Client: A phenylalanine sits on a helix at this site on a Streptomyces acyl carrier protein. What should a minibinder offer it and its neighbours?

Target: MKAEYGNEADRTAALIEIWREVLGPQHLDEDSDLFEAGGASMHVLEIVGRVSEVMDVNVRLRQIFEYSTPKSLSVFLGASQLQSER

Starting binder: MSREEKIEKIMKKFKVSDKLEPIYLLASKLIEEMEEEDDELSEEIYDAIEDFADVRIEKYENGEIDEEEIDRLIKDFDRRMIEIVKRYRRQ

Predicted starting complex, target first:
Amino acid sequence: MKAEYGNEADRTAALIEIWREVLGPQHLDEDSDLFEAGGASMHVLEIVGRVSEVMDVNVRLRQIFEYSTPKSLSVFLGASQLQSER
Amino acid sequence: MSREEKIEKIMKKFKVSDKLEPIYLLASKLIEEMEEEDDELSEEIYDAIEDFADVRIEKYENGEIDEEEIDRLIKDFDRRMIEIVKRYRRQ
Repeated sequence: MKAEYGNEADRTAALIEIWREVLGPQHLDEDSDLFEAGGASMHVLEIVGRVSEVMDVNVRLRQIFEYSTPKSLSVFLGASQLQSER
Repeated sequence: MSREEKIEKIMKKFKVSDKLEPIYLLASKLIEEMEEEDDELSEEIYDAIEDFADVRIEKYENGEIDEEEIDRLIKDFDRRMIEIVKRYRRQ
């Protein structure tokens, strides 16, 4: 994962922006569930691609379903990175 | 014919429709990510695809339902697929 996203707050902010870019203009925050905000199959595919590219991580589709808010995905990515280092 | 072979033929039908392509891609990629312990999820995904193809896509191809109706049914199918996957993560 790129160093600029090692911090949870910065990572969460970037994920909120990805949600906004994919779902379109609406009020979205760290607790906005992708599917409650209108996400469908095309949005899942787009989000997994953008997160993987922007943050240089390997994110699976099932993880977007499990961690479907910016905050929850951010926490998961941070925990995943720490386990793989050591 | 095995279930896997029948479903592969059904999924090829999905490829011919731009409106179904995101649903097909999501299902296909999820199945590729799955390990053998995910067999129940894979089967439920295949069941949903088979039911939709046999009942809805065939009727659309036969002219029995129009473009507006199949569009609505595709959106409902998209939501059903998402709910299936979410249910397997609820534990």

Consultant: That is target F65, initially met by binder L26 and L30 on helix 2 and I82 and V85 on helix 4. All structures and mutation effects here are computed, not measured. Each trial mutates the parent, the best binder so far, and is ranked against it.

Client: What does R89M do?

Consultant: It ranks higher and becomes the parent. On helix 4, arginine lies against target E66, while methionine also reaches R62 and F65. Binder K86 gains contact with F65 too. A neutral, flexible chain probably suits a spot beside an aromatic ring and a positive charge.

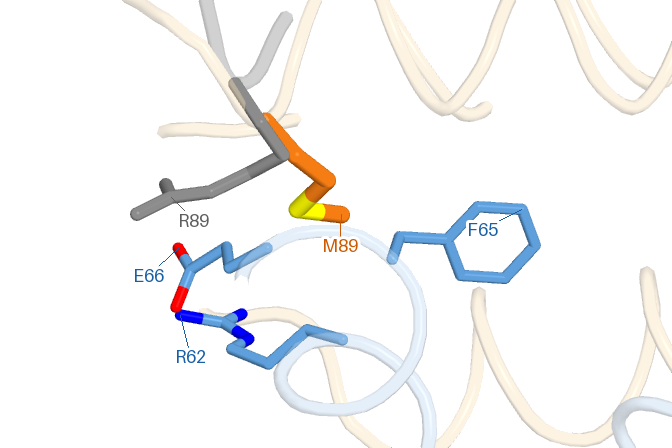
R89M by target R62, F65 and E66, with the old side chain gray, the new orange and target residues blue. Dashes in these pictures mark polar contacts in a single prediction; the text counts only contacts that most of the models share.

Client: And L26A/L30F/E33Y/K86L?

Consultant: That ranks lower. Binder L26 nestles among target S41, V44, L45, L61 and F65, whereas alanine only skims the surface. Tyrosine loses E33's hydrogen bonds to the backbone of target L61 and R62. Binder F30 and L86 keep their predecessors' nonpolar partners, so the other mutations are likelier causes.

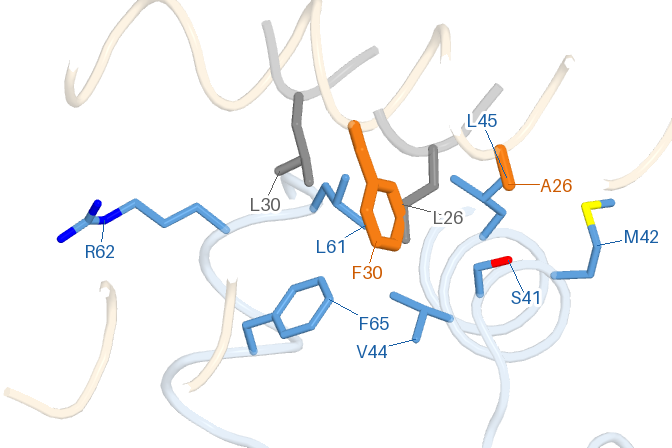
L26A/L30F near target S41, L45, L61 and F65.

Client: How about I49L/D78E/K86R/M89R?

Consultant: Lower than the parent. Binder E78 keeps the hydrogen bonds to target S41, and position 49 makes no steady contact. Binder R86 trades packing for a salt bridge to target D33 and hydrogen bonds to S68 and the F65 backbone. Restoring R89 gives up methionine's packing, a plausible cost given the first trial.

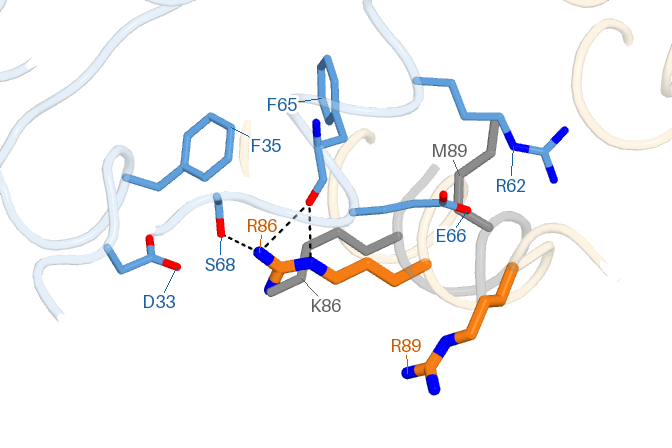
K86R/M89R by target D33, R62 and F65, with the old binder laid onto the new pose.

Client: What happens with L26Q?

Consultant: It ranks far lower, with no reliable placement on the target. Leucine faces target V44, L45, L61 and F65, a greasy patch that would presumably leave a polar amide short of hydrogen-bond partners.

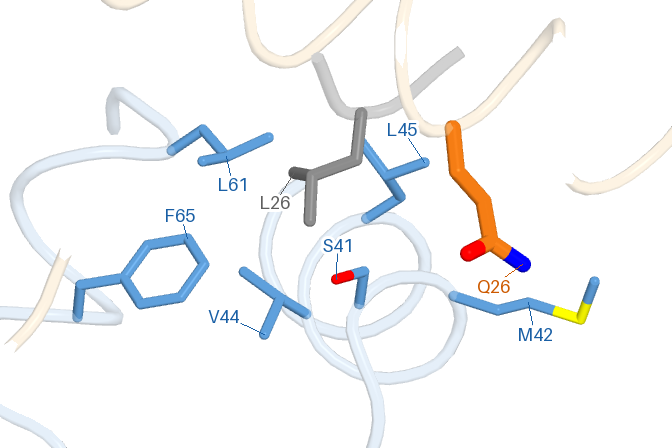
L26Q with target V44, L45, L61 and F65.

Client: And K29R/E33N/E35Q/R79V?

Consultant: This trial falls far lower. Binder R29 adds contact with target L45, Q35 grazes target R60, and position 79 has no steady partner. Shorter, neutral N33 loses the hydrogen bonds to the target's L61 and R62 backbone, which may be the main cost.

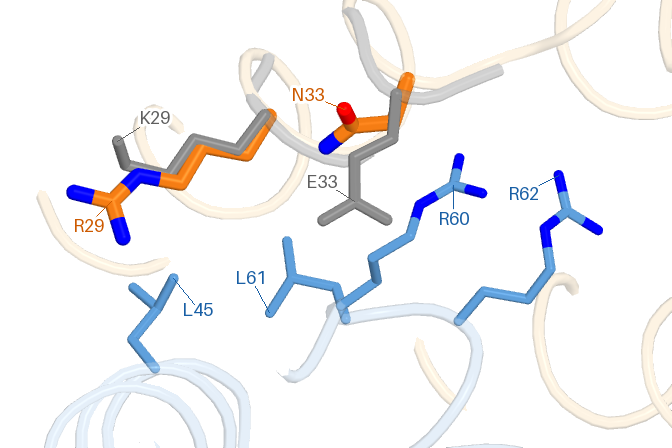
K29R/E33N beside target L45, R60, L61 and R62.

Client: Where does L30H/E33R/E35K/D78N land?

Consultant: Far lower, and its pose is too uncertain to read. In the parent, E33 and D78 hydrogen-bond to the target backbone, and L30 covers target L61 and F65. Removing those acids while making position 30 polar could undermine all of this.

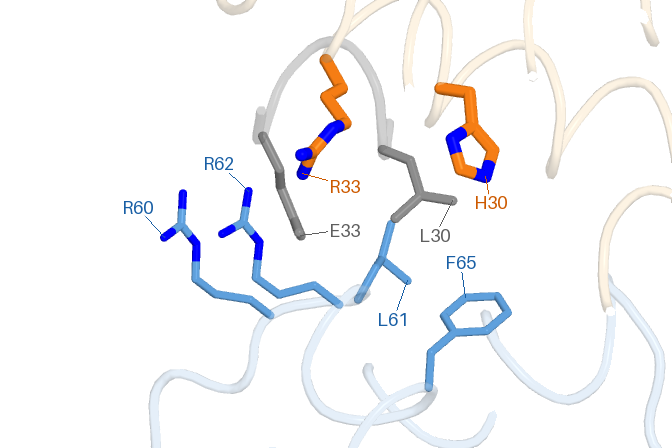
L30H/E33R laid onto the parent's pose, near target R60, L61, R62 and F65.

Client: What of I23K/L26R/L30R/E35H?

Consultant: It also ranks far lower, without a dependable pose. Binder I23 and E35 have little contact to lose, but the leucines both meet target L61 and F65, where burying charge is probably costly.

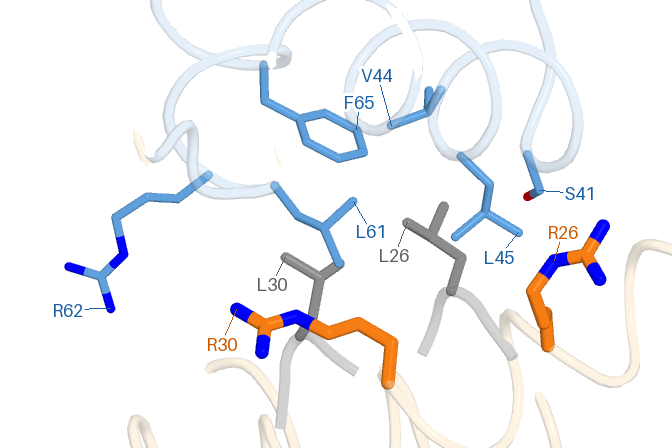
L26R/L30R laid onto the parent's pose, by target L45, L61 and F65.

Client: And L26V/L30A/V85R/M89E?

Consultant: Far lower, with no trustworthy arrangement of the chains. Every replaced residue touches target F65 in the parent. Shrinking some and charging others likely strips the ring's nonpolar cover, though no single mutation can be blamed.

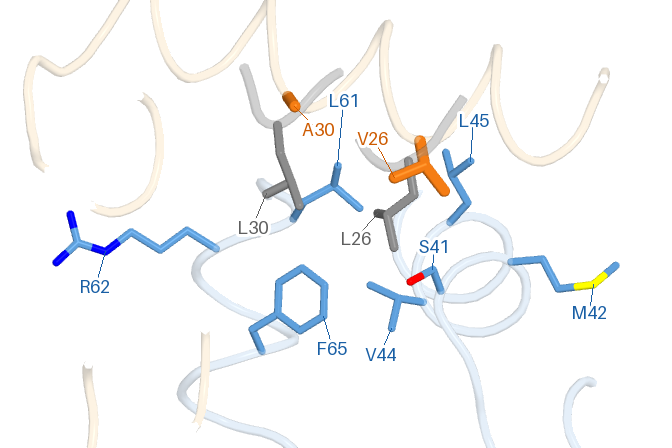
L26V/L30A with target V44, L45, L61 and F65.

Client: How does I31L/I57V/D78E/M89R fare?

Consultant: The design ranks far lower and cannot be placed with confidence. Binder I31 and I57 have no steady target contact, while D78 bonds to target S41 and M89 rests on target R62, F65 and E66. D78E/M89R also appears in an earlier lower-ranked trial, but changes within the binder's fold could contribute.

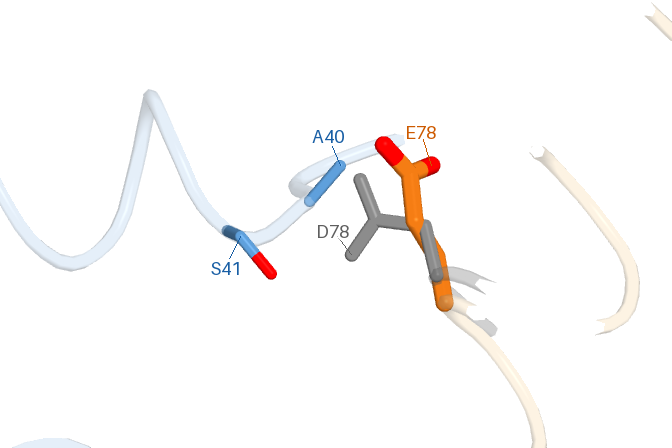
D78E laid onto the parent's pose, beside target A40 and S41.

Client: What about M34A/D78H?

Consultant: That pair ranks far lower. Position 34 only brushes target R62 either way. Histidine keeps a hydrogen bond to target S41 but loses aspartate's bond to its backbone, suggesting that a compact carboxylate fits best. The salt bridge from binder D38 to target R62 also goes, as does binder K86's aromatic packing.

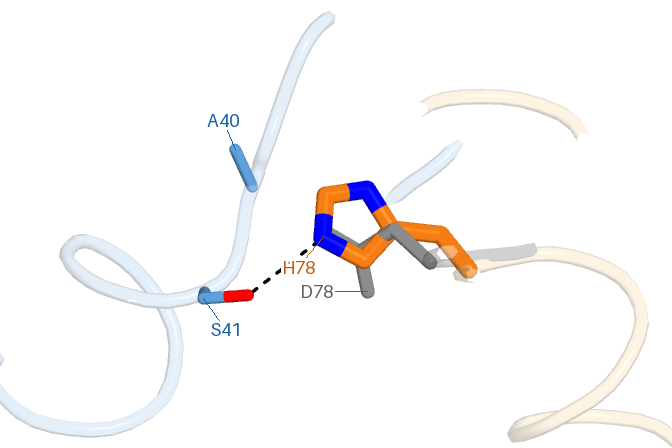
D78H by target A40 and S41, with the old binder laid onto the new pose.

Client: And P22I/M89R?

Consultant: Far lower, leaving the pose unresolved. Binder P22 sits against target S41 and M42 and may help shape helix 2. Its part cannot be separated from the loss of M89.

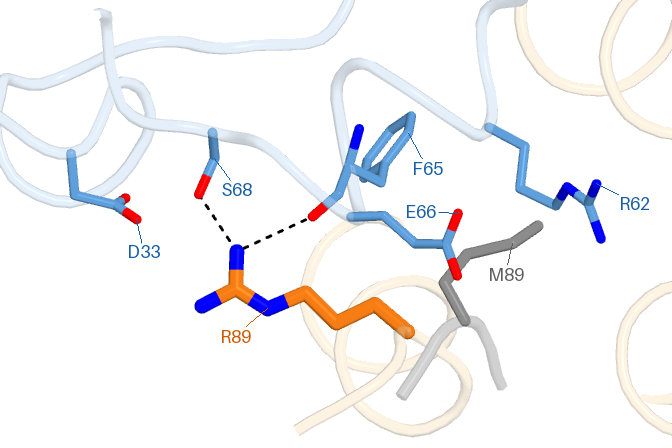
M89R near target R62, F65 and E66.

Client: What comes of K29R/L30E/M34S/R79K?

Consultant: A lower rank. Binder R29 still meets target L61, and positions 34 and 79 have little contact to lose. Glutamate at 30 leaves target F65 and scarcely reaches L61, consistent with charge suiting this patch poorly. Binder I82 loses F65 as well.

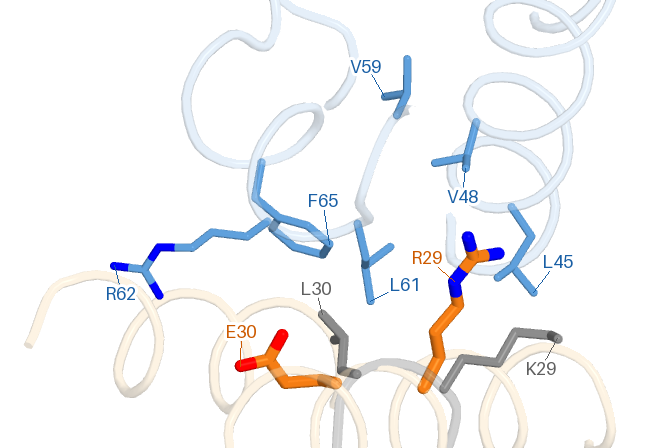
K29R/L30E with target L45, L61 and F65.

Client: How about V85I/K86R?

Consultant: This ranks higher and is carried forward. Isoleucine keeps valine's contact with target F65, using a larger nonpolar group. Arginine retains lysine's packing against target F35 and F65 and adds a salt bridge to D33. Either mutation, or both, could explain the gain.

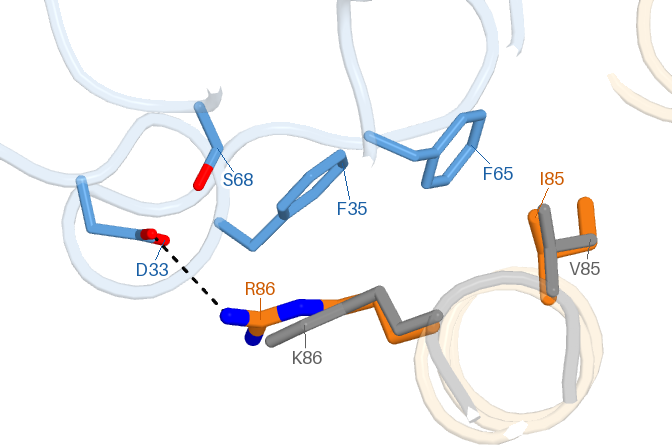
V85I/K86R beside target D33, F35 and F65.

Client: And R3Y/K29G/K59P/N62R?

Consultant: It ranks higher, giving a new parent. Glycine largely gives up lysine's contact with target L61, and the other binder positions, on helices 1 and 3, have no steady target contact before or after. The contacts do not explain this result.

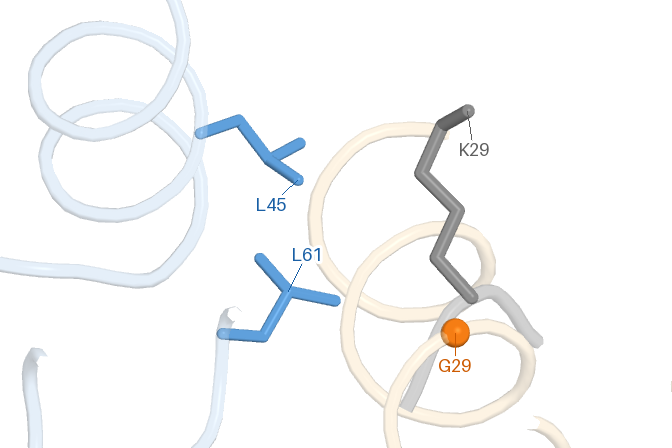
K29G near target L45 and L61.

Client: What does M34L do?

Consultant: The rank is about the same, so the parent stays. Methionine here has no steady partner, and leucine merely grazes target R62, suggesting a peripheral position.

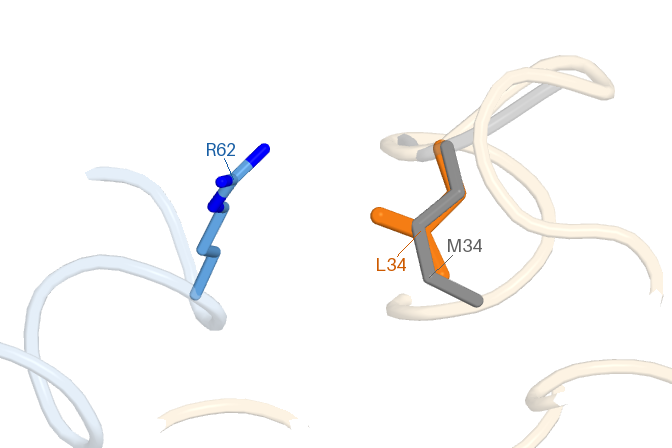
M34L beside target R62.

Client: And R86Q?

Consultant: Roughly level, and R86 is kept. Glutamine still lies against target F35 and F65 but loses the salt bridge to D33. Binder R90 takes over that bridge, which may compensate.

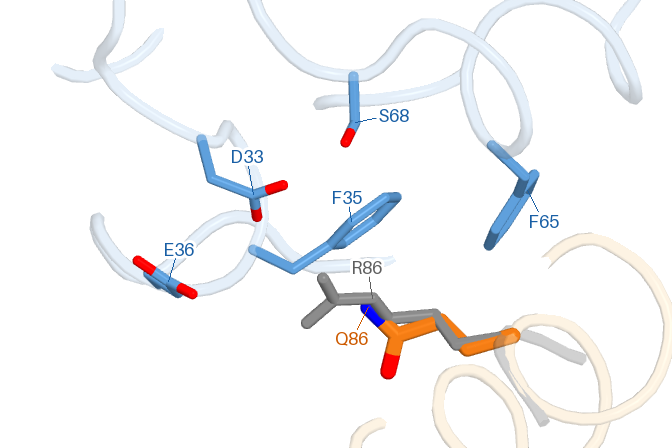
R86Q with target D33, F35 and F65.

Client: Which design is best overall?

Consultant: The one carrying R3Y/K29G/K59P/N62R/V85I/K86R/R89M. It ranks far higher than the start, with a confident predicted interface.

Final binder: MSYEEKIEKIMKKFKVSDKLEPIYLLASGLIEEMEEEDDELSEEIYDAIEDFADVRIEPYERGEIDEEEIDRLIKDFDRRMIEIIRRYMRQ

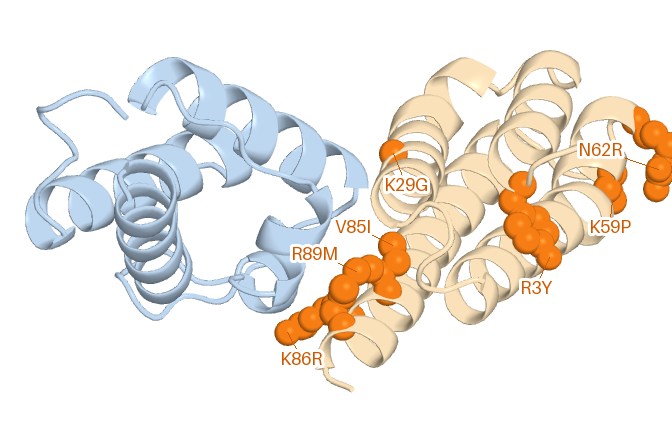
The final complex, with the target pale blue, the binder pale orange and side chains that differ from the start as orange spheres.

Client: So what does this target want?

Consultant: The predictions favor nonpolar cover for target L61, F65 and F35, supplied by binder L26 and L30 on one helix and I82, I85 and M89 on another. Single mutations support leucine over glutamine at 26 and methionine over arginine at 89. Binder P22 and L25 extend that cover to target M42 and L45.

They also favor acids that reach the target backbone: binder E33 at target L61 and R62, and binder D78 at target S41, though that evidence comes from combined mutations. Binder position 86 accepts arginine or glutamine lying along the phenylalanines, with R86 or R90 pairing with target D33. Avoid small, polar or charged replacements for L26 and L30, substitutions at E33 and D78, and a return to arginine at 89.